# Fitting a minibinder to a histidine phosphatase family protein

The binder covered a surface made mostly of loops, where a pocket of basic residues lay beside an aromatic patch. That surface belonged to the target, a histidine phosphatase family protein. All structures and outcomes here are a model's predictions, plausible but untested by experiment.

Target sequence: MSTTFFLVRHAIKAKAIGDVPITSIGVQQAQLTARYFHDFPITAIFSSPLRRAKETADYIALETKSTINVNSRLRERANWGDLPGQTFDEFVAMWERCTCEPEYKPPVGDSAKQVGVRLSSLLTELAKKHPVHSNIVIVTHGGLITDFLVNTLPKNQLDVWHPNFVAVQSKLVPECSITTLIYESGKFKITDFASVEHLKHHTANVNDTKTYKSI

Starting binder, 67 residues: RLMTDEELEEFLDELKEFMEKGEPDYVASQIGHAKVGGELSDEAYEKLKAEFADENSEDDYIYHFYG

The binder's fourth helix and C-terminus reached the target's pocket at Arg9 and His10 and its aromatic patch at Trp80, Phe88 and Trp95. The first two helices met target loops and the nearby Ile25. Each round mutated the current lead, the best design up to that point, and was judged against it.

## The first helix and a connecting loop

Round 1 made F18D in the binder's first helix, where Phe18 rested against target Ile25. The prediction was essentially unchanged, and the starting design remained the current lead. Asp18 found no lasting partner, so this hydrophobic contact seemed dispensable in that setting.

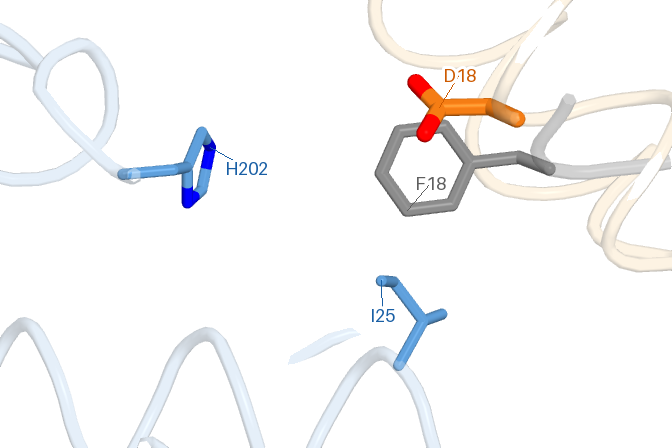
F18D beside target Ile25 and His202, with the old side chain gray, the new one orange and target residues blue. Only one of the repeated predictions is pictured each time, with dashes for its possible hydrogen bonds; the description keeps to bonds found in a majority of the models.

Round 2 introduced G38D at a binder loop position with no stable target contact. The variant was predicted to bind better and became the current lead. Asp38 also stayed clear of the target, but binder Asp25 gained contact with target Ala14 and a hydrogen bond to the Lys15 backbone. Replacing a flexible glycine may have helped indirectly, by restricting the loop.

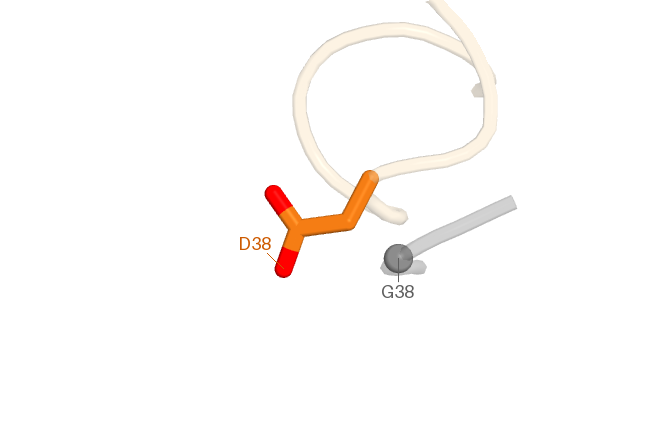
G38D, with no target residue near enough to be drawn.

## The basic pocket and its rim

In round 3, H64Y replaced a fourth-helix histidine that touched target Ile12 and hydrogen-bonded through its backbone to target Arg9. It came out far behind in the prediction. Tyr64 kept both contacts, but binder Asp25 lost its hold on target Ala14 and Lys15. The larger ring perhaps disturbed the fit against that loop.

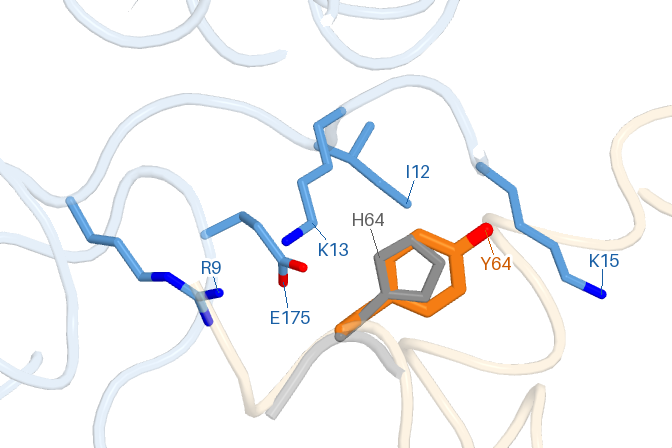
H64Y among target Arg9, Ile12, Lys13, Lys15 and Glu175.

Round 4 tried G67L at the binder's C-terminus, whose backbone bonded to target Arg9. Predicted binding was worse. Leu67 bonded to target His10 instead and reached Trp80, Phe88 and Phe91, but the binder shifted and lost hydrogen bonds to the target backbone at Lys15 and Ala16. Making room for a side chain apparently cost more than the new packing returned.

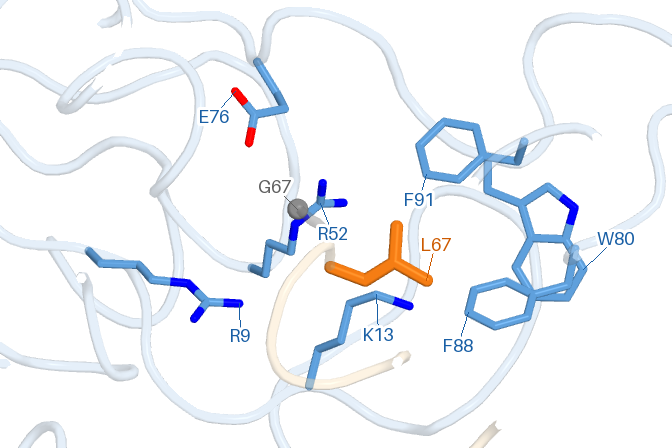
G67L with target Arg9, Trp80, Phe88 and Phe91.

Round 5 combined Q30R and H33R in the second helix. Binder Gln30 had no regular partner, while His33 lay against target Pro174. The pair came out ahead in the prediction and was carried forward. Arg33 kept the Pro174 contact and added a salt bridge to target Glu175 and a hydrogen bond to the Lys171 backbone, despite approaching the target's positive Arg9. Arg30 only grazed target Ser214 and Ile215. The new polar bonds offered a plausible explanation, although neither mutation was tested alone.

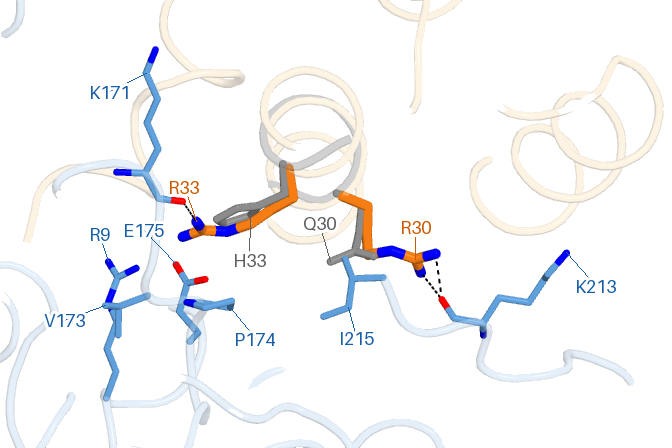
Q30R and H33R with target Arg9, Lys171, Pro174, Glu175 and Ile215.

## The loops flanking the pocket

Round 6 paired E14R with Y63S. Binder Glu14, in the first helix, touched target Lys213. Binder Tyr63, in the fourth, nestled among target Lys13, Lys15, Trp80 and Phe88, bonding to Lys13 and the Ala16 backbone. The pair was predicted to be severely damaging. Ser63 retained only Phe88, and Arg14 merely brushed the target's tail. Serine was probably too short to span the loop and aromatic patch, though Arg14 may have contributed.

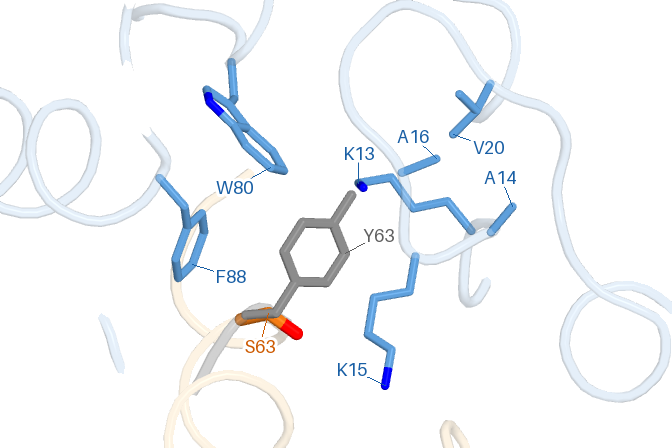
Y63S with target Lys13, Lys15, Ala16, Trp80 and Phe88.

Round 7 brought E23V and R33Y. The binder's loop residue Glu23 hydrogen-bonded to target Ser24 and the Ile25 backbone, while binder Arg33 engaged target Lys171, Pro174 and Glu175. This variant was predicted to bind far worse and could not be placed reliably on the target. Valine cannot hydrogen-bond through its side chain and tyrosine lacks arginine's charge, so either could have been responsible.

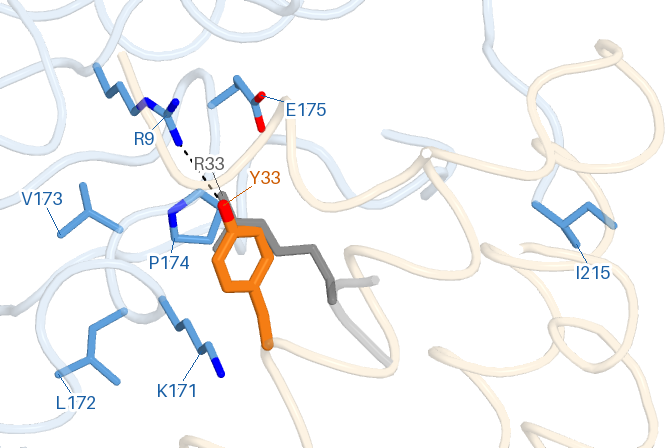
R33Y with target Arg9, Lys171, Pro174 and Glu175.

Round 8 made H64F, again replacing the histidine that contacted target Arg9 and Ile12. The variant fell behind in the prediction. Phe64 kept the backbone bond to Arg9 but lost Ile12. Together with the tyrosine result, this suggested that the site suited histidine's smaller, polar ring better than a six-membered one.

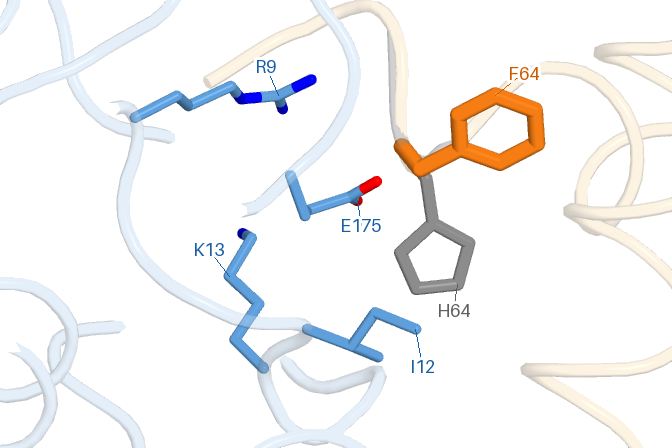
H64F with target Arg9, Ile12, Lys13 and Glu175.

Round 9 repeated F18D on the current lead, where binder Phe18 still leaned on target Ile25. This time predicted binding was much worse. Asp18 again had no partner, and now binder Asp25 also lost contacts with target Ala14 and Lys15, as did binder His64 with target Ile12. Phe18 may have supported an arrangement that the starting design lacked. A mutation tolerated in one background need not be tolerated in another.

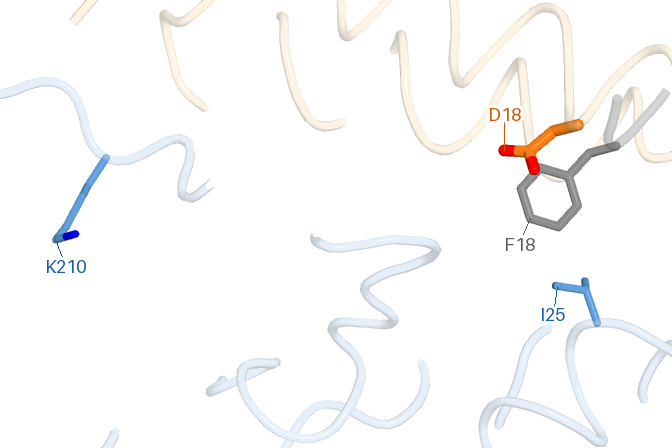
F18D with target Ile25 and Lys210.

## Target Lys171 and the periphery

In round 10, F65H altered a fourth-helix ring that lay against target Lys171. It was predicted to be highly damaging, and no dependable binding geometry emerged. Phenylalanine can cover the hydrocarbon stretch of a lysine, which the more polar histidine may have done poorly.

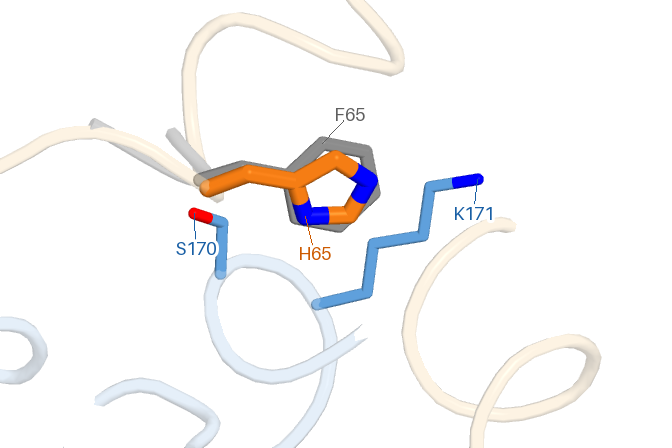
F65H beside target Ser170 and Lys171.

Round 11 placed T4D near the binder's N-terminus, where threonine had no lasting target contact. The mutation was predicted to be tolerated, without gain, and was not kept. Asp4 likewise made no contact, probably explaining the indifference.

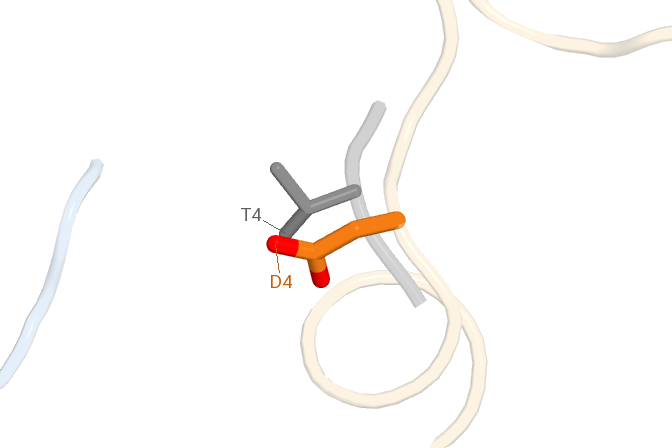
T4D, with no target residue within drawing range.

Round 12 joined V36A with K47E. Binder Val36, in the second helix, touched target Lys171, whereas Lys47, in the third, lay off the interface. The prediction came out level, so the current lead stood. Ala36 still reached Lys171, suggesting that a small side chain sufficed, and Glu47 found no partner.

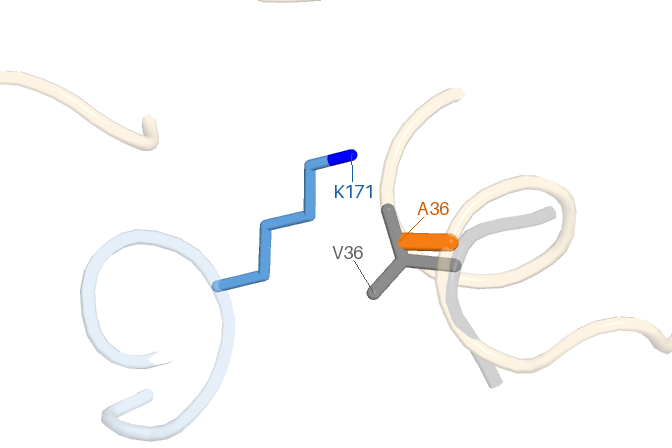
V36A beside target Lys171.

## Target Ile25 and the aromatic patch

Round 13 combined E23D with G67L. Binder Glu23 bonded to target Ser24 and Ile25, and the binder's Gly67 backbone to target Arg9 and His10. The variant finished far behind in the prediction. The shorter Asp23 lost its hydrogen bonds and scarcely reached Ile25, while Leu67 again met the aromatic patch and the binder shifted. Leucine had already been unfavorable alone, and the shortened acid may have compounded the cost.

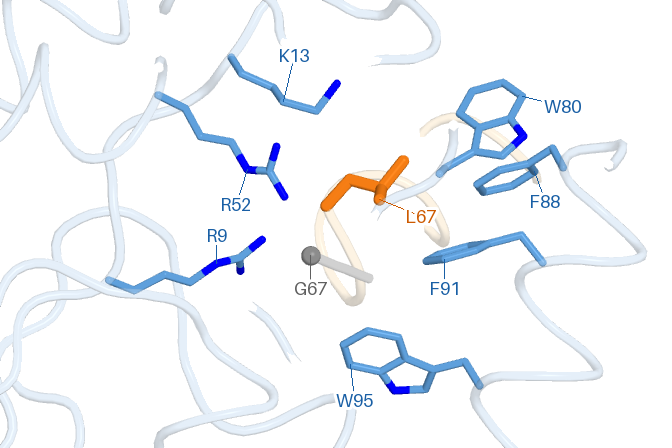
G67L with target Arg9, Trp80, Phe88, Phe91 and Trp95.

Round 14 made Y26F and S29L in the second helix. Binder Tyr26 sat against target Ile12 and Ile25, and binder Ser29 lightly touched target Ile12 and Glu175. Predicted binding was far worse, with the binder's placement left uncertain. Either the missing hydroxyl or crowding by leucine could have been the cause, and the pairing did not separate them.

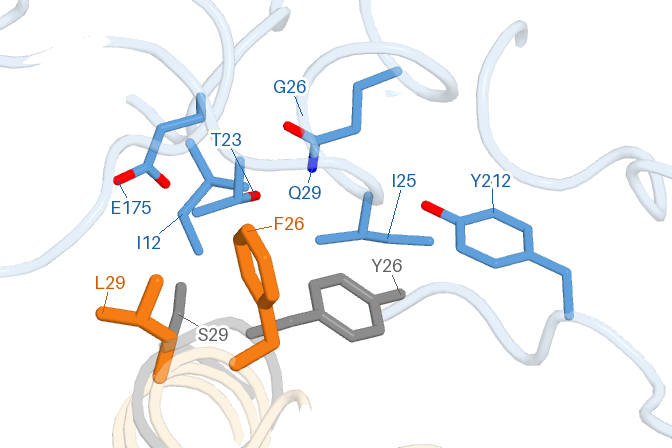
Y26F and S29L, overlaid on the earlier design's pose, with target Ile12, Ile25 and Glu175.

Round 15 tested D60V with Y66R. Binder Asp60, in the fourth helix, formed a salt bridge with target Lys15. Binder Tyr66, just beyond that helix, covered target Val92 and Trp95 and bonded to Glu96. The pair was predicted to be very damaging and yielded no trustworthy complex. Removing a charge pair while putting a charge against a hydrophobic surface offered two possible reasons.

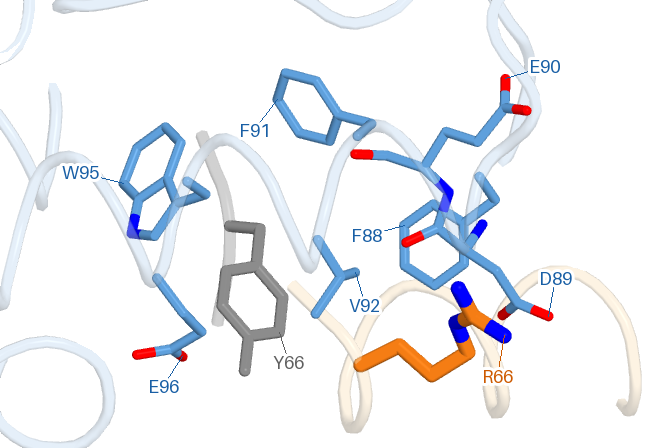
Y66R, overlaid on the earlier design's pose, with target Val92, Trp95 and Glu96.

In round 16, I62K replaced a fourth-helix isoleucine resting on target Phe88. It was predicted to bind much worse. Lys62 still touched Phe88, but the binder moved. A flexible, charged side chain was probably a poor substitute for a branched hydrocarbon against that ring.

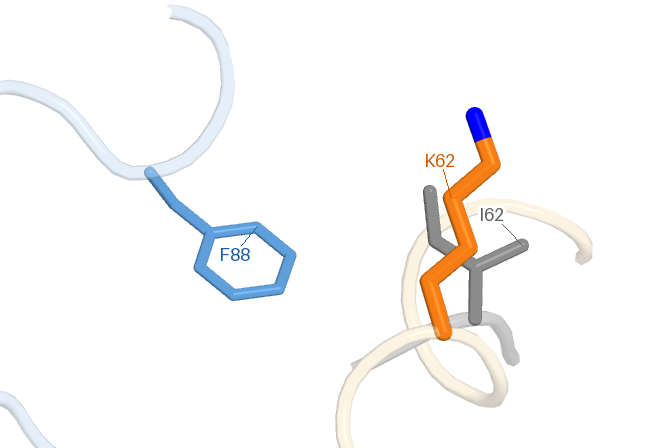
I62K beside target Phe88.

## The first and fourth helices

Round 17 paired E17L with Y63F. Binder Glu17, in the first helix, had no consistent partner, while Tyr63 linked the target's Lys13 loop to its aromatic patch. The variant came out behind in the prediction. Leu17 reached target Tyr212, and Phe63 preserved the ring's packing but lost the hydrogen bonds to target Lys13 and Ala16. This suggested a role for the hydroxyl, although Leu17 could have shared the blame.

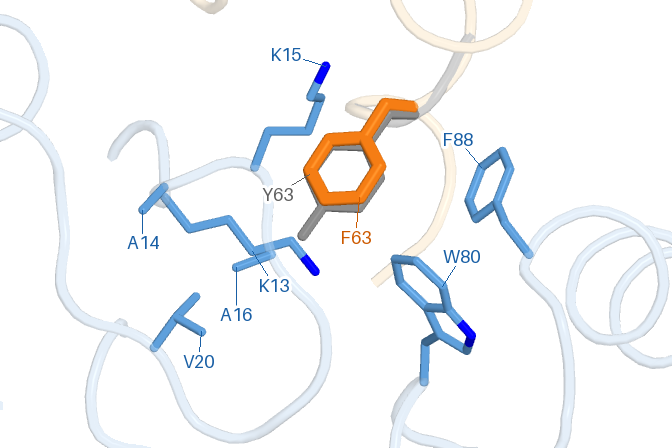
Y63F with target Lys13, Lys15, Ala16, Trp80 and Phe88.

Round 18 made K21A in the first helix, at a lysine without a stable target contact. It was predicted to be advantageous and became the current lead. Ala21 settled against target Val206. Binder Glu14 and Glu17 both engaged target Tyr212, and Glu17 formed a salt bridge with target Lys210, although binder Glu23 lost its bond to target Ser24. Removing a long, positive side chain may have let the target's lysine-bearing tail approach.

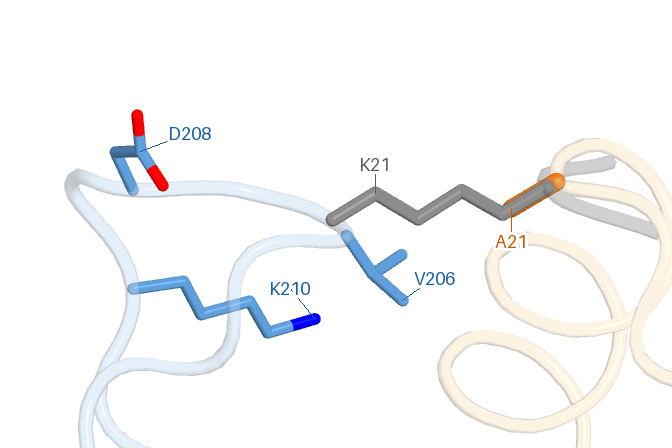
K21A with target Val206, Asp208 and Lys210.

## The whole interface

The best design overall carried K21A, Q30R, H33R and G38D. It was predicted to bind far better than the starting design, with a confidently modelled interface.

Final binder: RLMTDEELEEFLDELKEFMEAGEPDYVASRIGRAKVGDELSDEAYEKLKAEFADENSEDDYIYHFYG

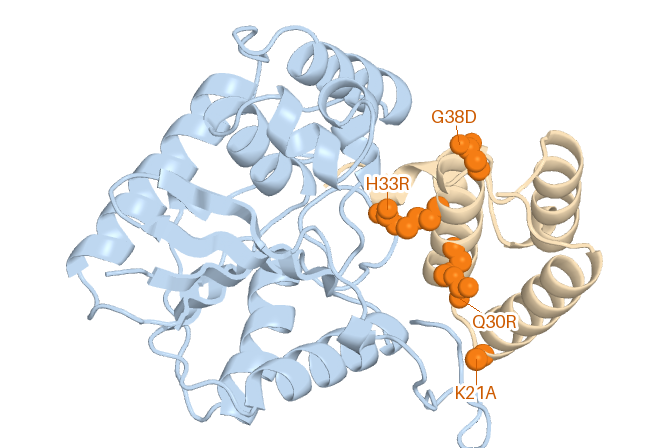
The final complex, with the target pale blue, the binder pale orange and side chains that differ from the start as orange spheres.

The predictions favored a close fit of the binder's C-terminal segment to the pocket and aromatic patch. That meant hydrophobic Ile62 against target Phe88, compact His64 beside target Ile12, Phe65 along target Lys171, and glycine at position 67. Paired mutations also pointed, less directly, to tyrosines at 63 and 66, each supplying packing and hydrogen bonding, and to an acid at 60 facing target Lys15.

Elsewhere on the binder, the predictions favored Phe18 on target Ile25, a small residue at 21 beside the target's tail, and aspartate over glycine at 38. Arg33 facing target Glu175, Glu23, Tyr26 and a small Ser29 were supported only by paired mutations. Positions 4, 36 and 47 tolerated the changes tried. The changes to avoid were charge or polarity at the hydrophobic contacts, shorter side chains where hydrogen bonds needed reach, and extra bulk in the pocket, even when it added contacts.